# Reading a nanobody interface on a HEAT repeat protein, one mutation at a time

Target, a HEAT repeat domain-containing protein from Streptosporangiaceae: MEVVKDYPDTRFGVALNKTVPIEVLRELARDKDSRVRSMVAPKNKATADILASLADDEDEGIHQQVAGHTNTPTEVVVPLLEDSWEEVRQMARWNLARRGHSIE

Starting design, a nanobody: QVQLQESGGGLVQAGGSLRLSCAASGSKKKFLNMGWYRQAPGKQRELVAAITRRGRTAYANSVKGRFTISRDNAANTVYLQMNSLKPEDTAVYYCNVFHRKSRYMAIHYWGQGTQVTVSS

A model of the two together, with the target as the first chain:
């Protein structure tokens, strides 16, 4: 973790690893570099708490990944119905619909 | 800090109606989303209905046409009108409100729940 903080390219390498422990993913989800955080968001093993924190990210691409992720809690997806970017809103509608909800 | 006061639950016969209310107090916060979730014994908590600040709504397919969500932004209160109630609607109903404290801090508040029981 300390090596990752000092060397951004190393953090990308850690984020690409499919065997990364969940606790490391949690730390990378809070990285100052949005490119690192964006590699965490699509991970199948990203947990509900990781996705909830990423739902507030400044990067709209990360919001889109969160809005469509299977593990994102429904109450975290609902606010994304009014995200500033249309692609995020559409993904939130899609995810809620596949969970059995009608959006008006 | 924020306190949620749920009311309106109880026992009702199938076909009957109930109106749930959830008032948020303890601050002058503007809530972005308000909603109702329910959990029956042995089942996962599910969304029943949610409403955004702009008025967009989401409903579980199983309640669409029977339940109506609404909100009073001045009172920080969300309502759920439940008509044509069925035994399958029996559950503990939880209020949820969403507030963004800062760009990096968003908070979901949950009520303690109110029991709705629909007898046949």
């Amino acid at each position: 973790m300390e090596v990752v903080k000092d060397y951004p390219d190393t953090r990308f390498g850690v984020a690409l690893n499919k065997t990364v422990p969940i606790e490391v993913l949690r730390e990378l989800a809070r990285d100052k570099d949005s490119r690192v955080r964006s590699m965490v968001a699509p991970k199948n093993k990203a947990t509900a708490d990781i996705l909830a924190s990423l739902a507030d990210d400044e990067d709209e691409g990360i919001h889109q990944q969160v809005a469509g992720h299977t593990n994102t809690p429904t109450e975290v997806v609902v606010p994304l119905l009014e995200d500033s970017w249309e692609e995020v809103r559409q993904m939130a509608r899609w995810n809620l619909a596949r969970r059995g909800h009608s959006i008006e | 800090q924020v306190q949620l006061q749920e009311s309106g639950g109880g026992l009702v016969q199938a076909g009957g109606s109930l109106r749930l209310s959830c008032a948020a107090s303890g601050s002058k916060k503007k809530f972005l989303n308000m909603g109702w979730y329910r959990q029956a014994p042995g089942k996962q908590r599910e969304l029943v209905a949610a409403i955004t600040r702009r008025g967009r709504t989401a409903y579980a397919n199983s309640v669409k046409g029977r339940f109506t969500i609404s909100r009073d932004n001045a009172a920080n209160t969300v309502y759920l009108q439940m008509n044509s109630l069925k035994p399958e609607d029996t559950a503990v109903y939880y209020c949820n409100v969403f507030h963004r404290k800062s760009r990096y801090m968003a908070i979901h508040y949950w009520g303690q729940g109110t029991q709705v029981t629909v007898s046949s």

Residue numbers simply count along each chain, so the nanobody's do not follow an antibody numbering scheme. Structures and binding effects alike are computed estimates here, and only experiments could confirm them.

The nanobody meets two stretches of the target. One is helical, running from T74 to E82, with D56 to E58 close by. It mixes nonpolar residues (V76, V78, P79, L81) with acids (D56, E58, E75, E82). The other is the target's tail, G100 to E104, where H101, S102 and I103 form a strand. In the starting design, CDR2 residues T57 and Y59 and framework residue N61 make backbone hydrogen bonds along this tail. CDR2 also reaches E82 through T52 and R54, while CDR3 places R100 and R103 in salt bridges with D56 and E58.

Each design below is compared with the working design, which changes only when a variant is predicted to bind better.

## F98V

F98 sits in CDR3 and packs on the target's P79. This mutation swaps a large aromatic side chain for a small nonpolar one.

In the F98V variant, predicted recognition of the target is intact, and the working design stays as it was. V98 still packs on P79. Nearby, binder residue Y104 now packs on E58, while R103 loses its salt bridge with that same residue. A smaller nonpolar side chain is probably sufficient against P79.

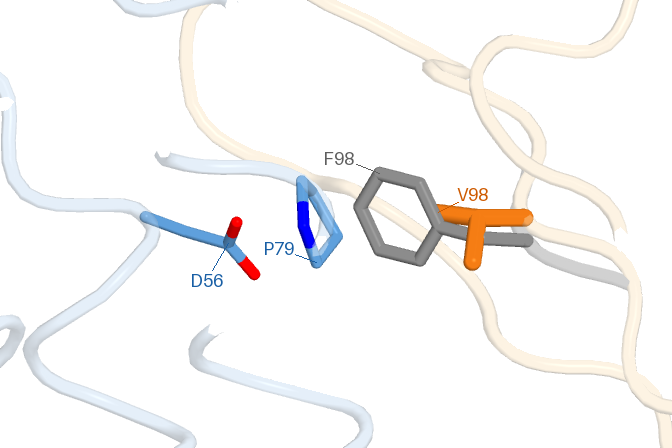
Close-up of F98V, with the old side chain in gray, the new one in orange and the target's D56 and P79 in blue. Only one of the repeated predictions is pictured each time, with dashes for its possible hydrogen bonds; some don't hold up in repeat predictions, and the text doesn't count them.

## A106T

A106, also in CDR3, offers its backbone to the target's D56 in a hydrogen bond. Threonine adds a small polar side chain.

Binding of this binder to the target, given A106T, is predicted to drop, so the mutation is not kept. T106 holds the backbone bond and adds a side-chain hydrogen bond to D56, yet N33 in CDR1 loses its packing on V78 and P79. The extra bulk may cost more in lost packing than the new bond returns.

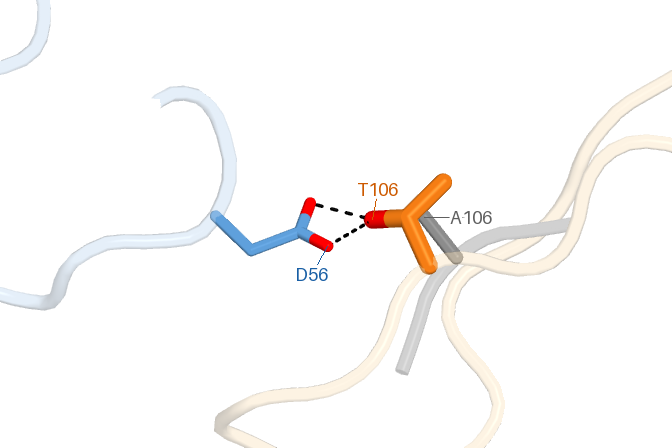
Close-up of A106T beside the target's D56.

## R103K

R103 in CDR3 forms a salt bridge with the target's E58. Lysine keeps the positive charge on a different side chain.

After R103K, the binder is expected to bind as before, and the working design is unchanged. K103 comes near D56 and E58 without settling into a firm contact with either, while Y104 gains packing on E58. Keeping a positive charge close to two acids may be what matters.

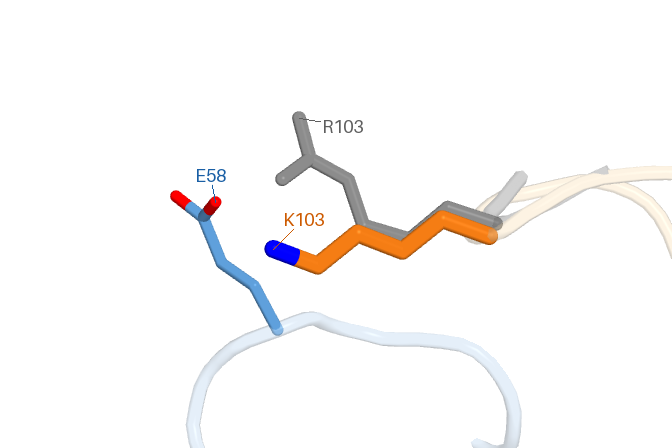
Close-up of R103K beside the target's E58.

## Y59L

Y59 in CDR2 shares a backbone-to-backbone hydrogen bond with S102 in the target's tail. Leucine removes the aromatic ring and its hydroxyl.

In the Y59L variant, recognition of the target is predicted to hold steady, and the mutation is not carried forward. L59 keeps the bond with S102, although neighboring T57 loses a hydrogen bond to E104. Since the bond at 59 belongs to the backbone, it can survive a change of side chain.

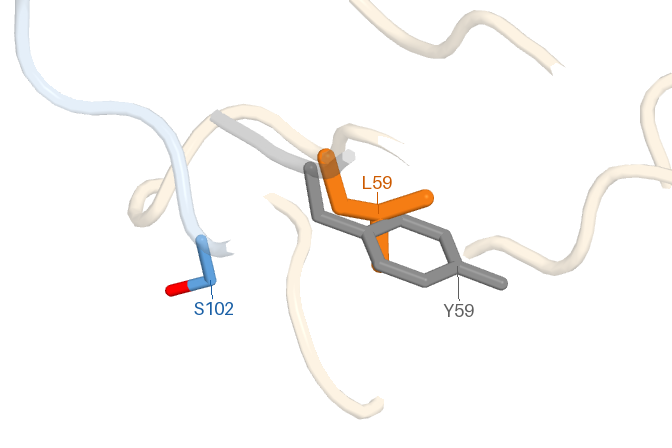
Close-up of Y59L beside the target's S102.

## A58V

A58 in CDR2 lies close to the target's S102 and I103 but makes little of either. Valine extends this small nonpolar side chain.

Binding of this binder to the target, given A58V, is predicted to rise, and the mutation joins the working design. V58 packs on H101 and I103. The likely reason is simple: a larger nonpolar side chain covers more of the tail.

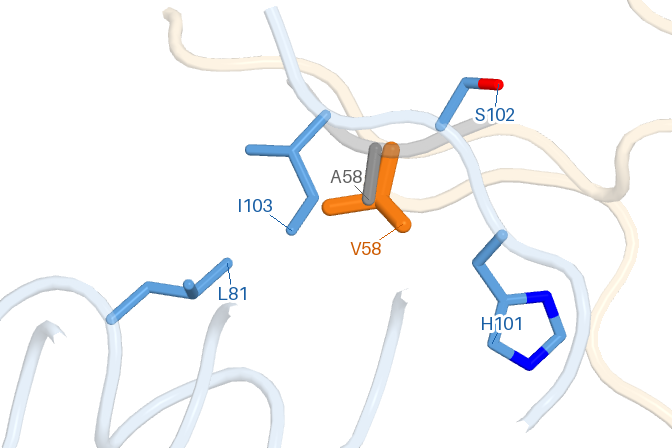
Close-up of A58V with the target's L81, H101, S102 and I103.

## R56H

R56 in CDR2 packs on the target's L81 and I103, but its positive charge also lies near the target's R93. Histidine is shorter and carries less positive charge.

After R56H, the binder is expected to bind about as well as before, and the working design keeps R56. H56 loses the packing and only grazes E82 and E104. Elsewhere, R54 gains a backbone hydrogen bond to E82, and Y59 packs on E104. Easing the repulsion from R93 may offset the lost packing.

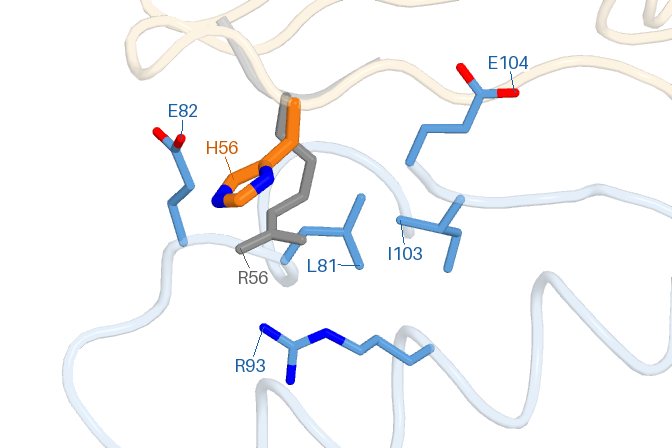
Close-up of R56H with the target's L81, E82, R93, I103 and E104.

## T52E, R54L and Y104I

Here three mutations arrive together. In CDR2, T52 hydrogen-bonds to and packs on the target's E82, and R54 packs on the same acid. In CDR3, Y104 packs on E58.

In the T52E, R54L, Y104I variant, recognition of the target is predicted to be poorer, and none of the three is kept. E52 still packs on E82 but sets one negative charge against another. L54 loses its hold on the target, and I104 makes only slight contact with D56 and E58. H108 gains a side-chain hydrogen bond to the backbone of E75, while N33, A50 and R56 lose packing on P79, V78 and L81. Repulsion at E82 is a plausible cause, though the trio cannot be separated.

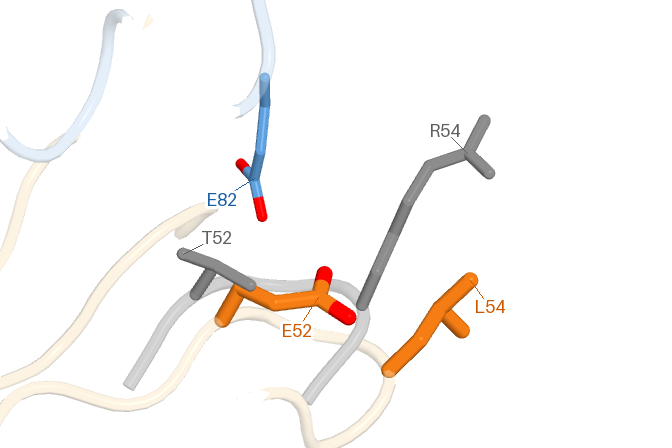
Close-up of T52E and R54L beside the target's E82.

## F98G

Position 98 returns, this time with glycine, which removes the side chain that packs on the target's P79.

Binding of this binder to the target, given F98G, is predicted to stay level, and F98 remains in the working design. G98 makes no lasting contact. Y37 now packs on T74 and hydrogen-bonds through its side chain to the backbone of E75, and R54 gains a backbone bond to E82, while R45 loses its salt bridge with E75. The packing of F98 on P79 may therefore contribute little, or be made up for nearby.

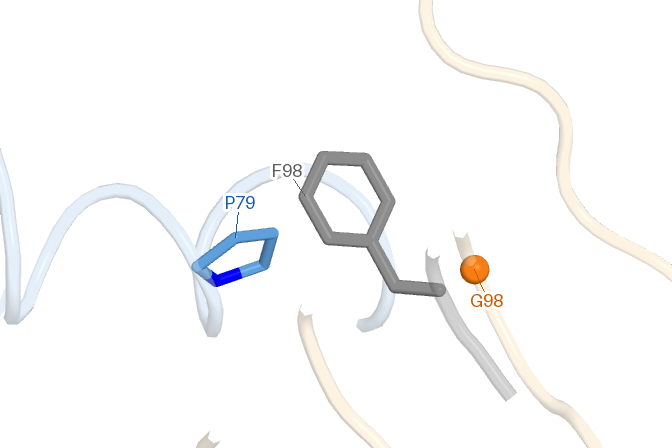
Close-up of F98G beside the target's P79.

## T52K

T52, with its hydrogen bond to and packing on E82, is now changed alone. Lysine is longer and positively charged.

After T52K, the binder is predicted to bind far more loosely, so T52 stays. K52 packs on L81 and E82, but the hydrogen bond is gone. N33, A50 and R54 also lose packing on P79, V78 and E82, while H108 gains a side-chain bond to the backbone of E75. Opposite charge near E82 does not rescue the design; the longer side chain may disturb a closely packed spot.

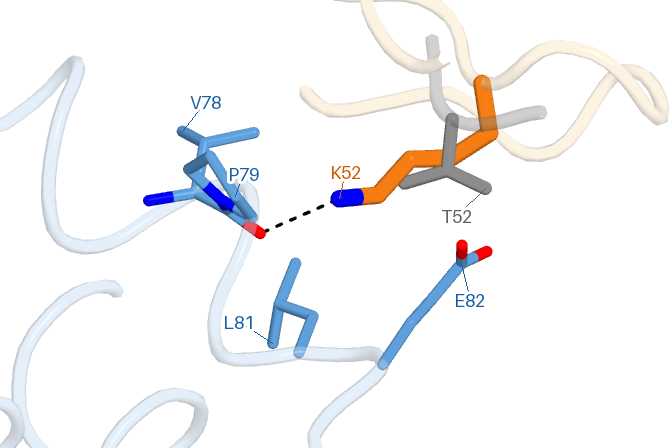
Close-up of T52K with the target's V78, P79, L81 and E82.

## T52S, R56S and Y104M

This design shortens two CDR2 side chains: T52, bound to E82, and R56, packed on L81 and I103. In CDR3 it replaces Y104, which packs on E58, with methionine.

In the T52S, R56S, Y104M variant, predicted recognition of the target is much poorer, and the working design stands. S52 packs on E82 without the hydrogen bond, S56 hardly reaches E104, and M104 still packs on E58. Y59 gains packing on E104. The missing bond at 52 is a feature shared with T52K and may be part of the cause, but the blame cannot be divided here.

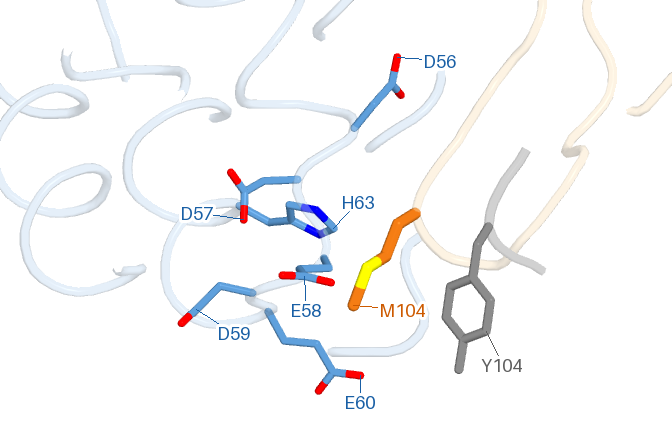
Close-up of Y104M near the target's D56 and E58, with the old binder laid onto the new pose.

## T57L

T57 in CDR2 pairs with the target's E104 through a backbone-to-backbone hydrogen bond. Leucine trades its polar side chain for a larger nonpolar one.

Binding of this binder to the target, given T57L, is predicted to rise, and L57 joins V58 in the working design. The backbone bond remains. R54 gains a backbone bond to E82, Y59 packs on E104 and H108 packs on V76, while R56 loses L81 and A106 loses its bond to D56. The leucine side chain shows no new contact of its own, so the contacts do not fully explain the gain.

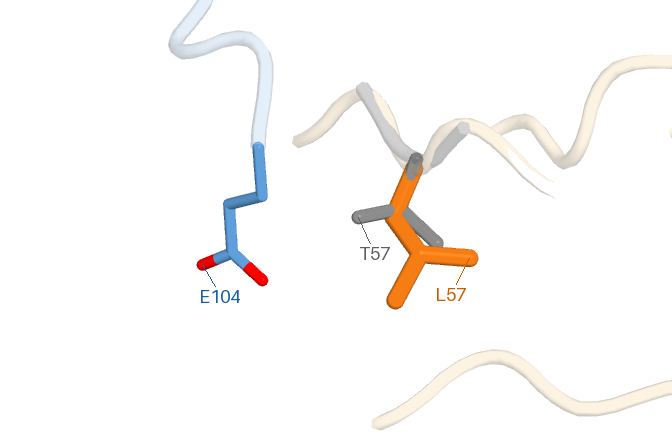
Close-up of T57L beside the target's E104.

## N33Y, L57R and F98V

N33 in CDR1 lies near the target's P79 and E82 with little contact. L57 holds its backbone bond with E104, and F98 packs on P79. All three change at once.

After N33Y, L57R and F98V, the binder is predicted to bind far more loosely, and the working design is retained. Y33 packs on E75, V78 and P79, and R57 keeps the backbone bond, but V98 no longer touches the target. Y37 gains a side-chain bond to the backbone of E75 and A106 regains its bond to D56, while H108 loses V76. These contacts do not account for so large a fall; losing the nonpolar L57 is one possible contributor.

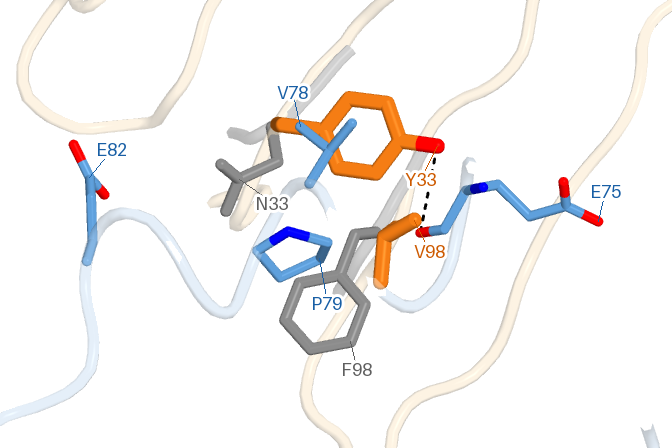
Close-up of N33Y and F98V with the target's E75, V78, P79 and E82.

## Y59T, N96K and F98M

Y59 has its backbone bond with S102 and now also packs on E104. In CDR3, N96 sits near E75 with only slight contact, and F98 packs on P79.

In the Y59T, N96K, F98M variant, recognition of the target is predicted to be intact, but the mutations are not carried forward. T59 keeps the bond with S102 and loses the packing on E104. K96 is still marginal, and M98 packs on P79. T52 gains packing on L81, R56 loses I103, and H108 loses both E75 and V76. The retained backbone bond may help this design tolerate the smaller side chain at 59.

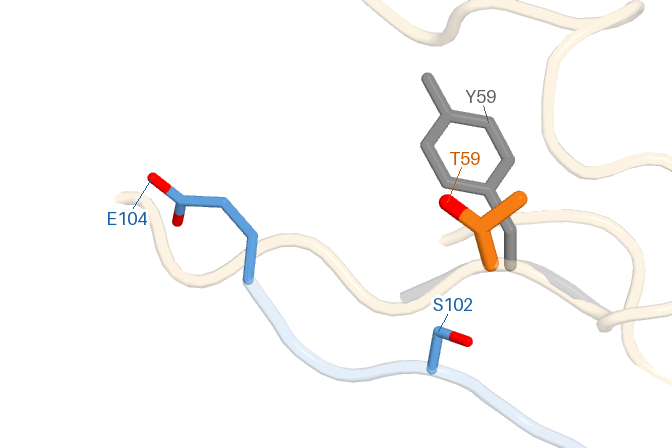
Close-up of Y59T beside the target's S102 and E104.

## T52I, R56Y and Y59F

Three CDR2 residues change: T52, bound to E82; R56, packed on I103; and Y59, bonded to S102 and packed on E104.

Binding of this binder to the target, given T52I, R56Y and Y59F, is predicted to drop sharply, and the working design is unchanged. I52 packs on V78 and E82 but cannot form the side-chain hydrogen bond. Y56 makes only slight contact with E82, R93 and E104, while F59 keeps both of its predecessor's contacts. F98 gains V78, and R100 and R103 find side-chain hydrogen bonds to the backbone of P79 and to S84. In exchange, R100 gives up its salt bridge with D56, R54 its packing on E82 and H108 its packing on V76. The lost polar contact at 52 is again a candidate, not a proven cause.

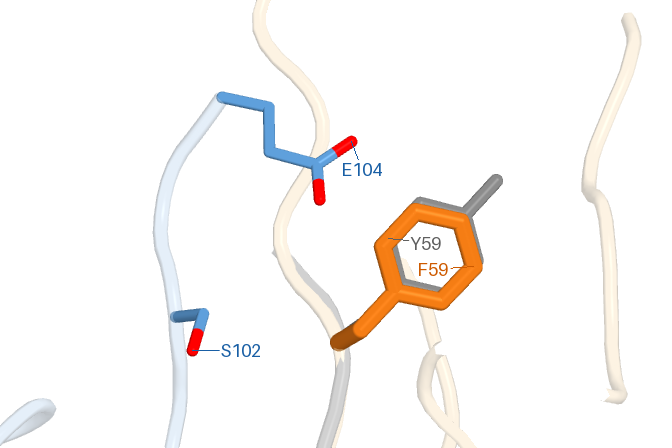
Close-up of Y59F beside the target's S102 and E104.

## R53S, R54M and L57G

R53 and R54 each make a backbone hydrogen bond to the target's E82, and R54 also packs there. L57 pairs with E104 through its backbone.

After R53S, R54M and L57G, the binder is predicted to bind more loosely, so all three are set aside. S53 keeps its backbone bond and adds a side-chain one to E82, M54 keeps both contacts, and G57 keeps its pairing. Only H108's packing on V76 disappears. Removing leucine's nonpolar side chain may hurt, but this design does not isolate it.

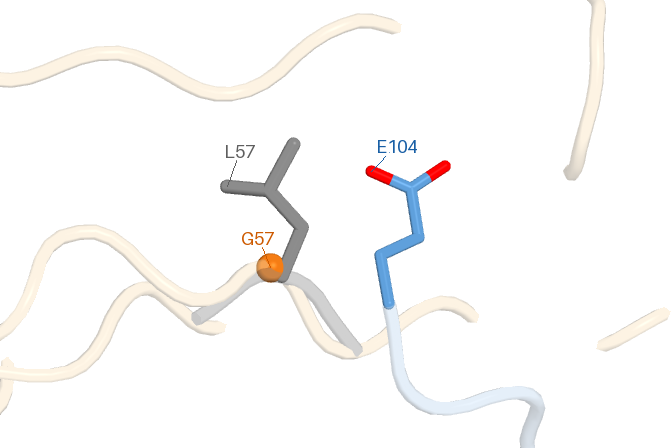
Close-up of L57G beside the target's E104.

## R54V

R54 now changes alone, from a long charged side chain to a short nonpolar one. It starts with a backbone hydrogen bond to E82 and packing on it.

In the R54V variant, predicted recognition of the target is unchanged, and R54 stays. V54 packs on E82 but loses the backbone bond. Meanwhile R56 forms a salt bridge with E82, which may compensate by supplying a positive charge to the same acid.

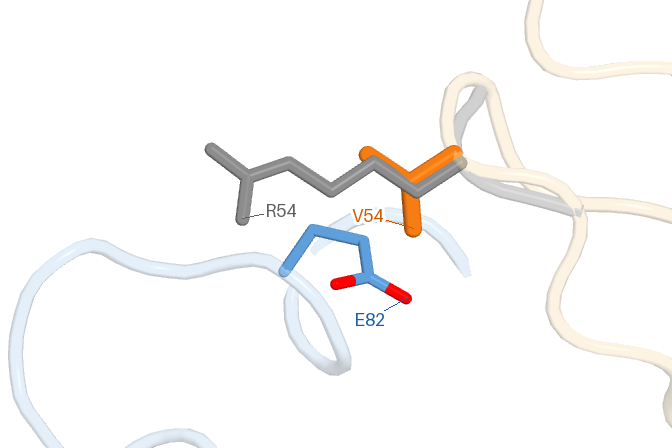
Close-up of R54V beside the target's E82.

## G55N

G55 in CDR2 comes near the target's E82 without a firm contact. Asparagine adds a polar side chain.

Binding of this binder to the target, given G55N, is predicted to stay level, and G55 remains. N55 also makes only slight contact with E82, so the added side chain probably has little to act on.

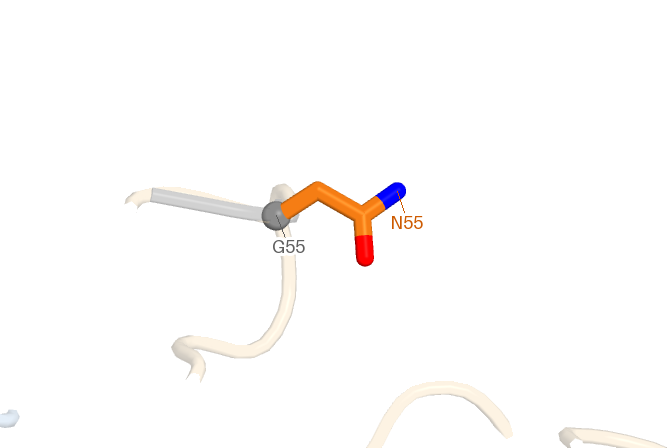
Close-up of G55N, where no target residue is close enough to be drawn.

## N33D, R56I and F98R

N33 lies near P79 and E82, R56 packs on I103, and F98 packs on P79. This design gives the first a negative charge, makes the second nonpolar and gives the third a positive charge.

After N33D, R56I and F98R, the binder is predicted to bind tighter, and all three enter the working design. D33 packs on P79 despite a like charge near E82. I56 packs on L81 and E82, and R98 forms a salt bridge with D56 while still packing on P79. N96 gains E75 and A106 regains its bond to D56, though H108 loses V76. The new pairing of opposite charges at R98 is a plausible source of the gain, but no variant separates the three.

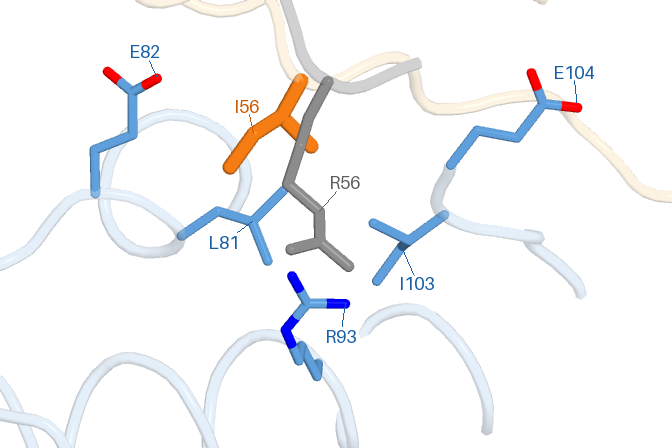
Close-up of R56I with the target's L81, E82, R93, I103 and E104.

## The best design

The overall best is this last working design, carrying N33D, R56I, T57L, A58V and F98R. It is predicted to bind far better than the starting design.

Best design: QVQLQESGGGLVQAGGSLRLSCAASGSKKKFLDMGWYRQAPGKQRELVAAITRRGILVYANSVKGRFTISRDNAANTVYLQMNSLKPEDTAVYYCNVRHRKSRYMAIHYWGQGTQVTVSS

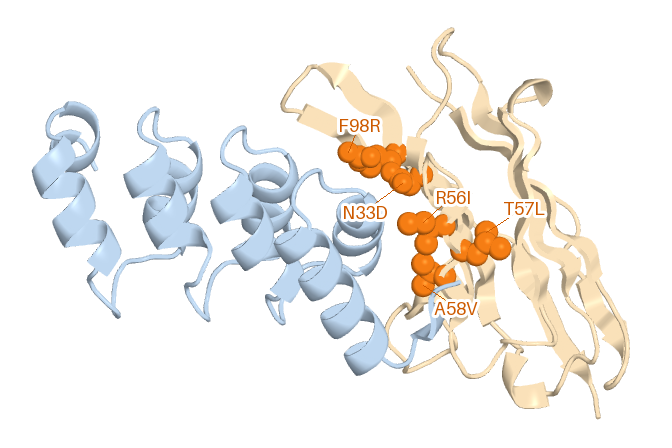
The whole complex, with the target in pale blue, the binder in pale orange and the side chains that differ from the start as orange spheres.

## What this target wants from a binder

The predictions favor a CDR2 that lies along the target's tail, with backbone hydrogen bonds from 57, 59 and N61 to E104, S102 and G100. Around that pairing, nonpolar side chains look useful: V58 and L57 each help when introduced alone. Position 59 tolerates leucine, so its ring seems dispensable.

At E82, the safest choice is to keep T52. Lysine there is predicted to be strongly unfavorable by itself, and glutamate, serine and isoleucine all appear in weakened designs, though never alone. Position 54 is more forgiving, since valine is tolerated. At 56, histidine is neutral and isoleucine belongs to a successful trio, so arginine is not essential.

In CDR3, positive charge suits the acids at D56 and E58. R100 and R98 both pair with D56 in the best design, and lysine can stand in at 103. Position 98 accepts valine or glycine alone, so the benefit of arginine there remains a reasonable guess. A106 is best left small, as threonine weakens predicted binding. D33 is best treated with caution: it arrived in a successful group, but its charge sits near E82, and its own effect is unknown.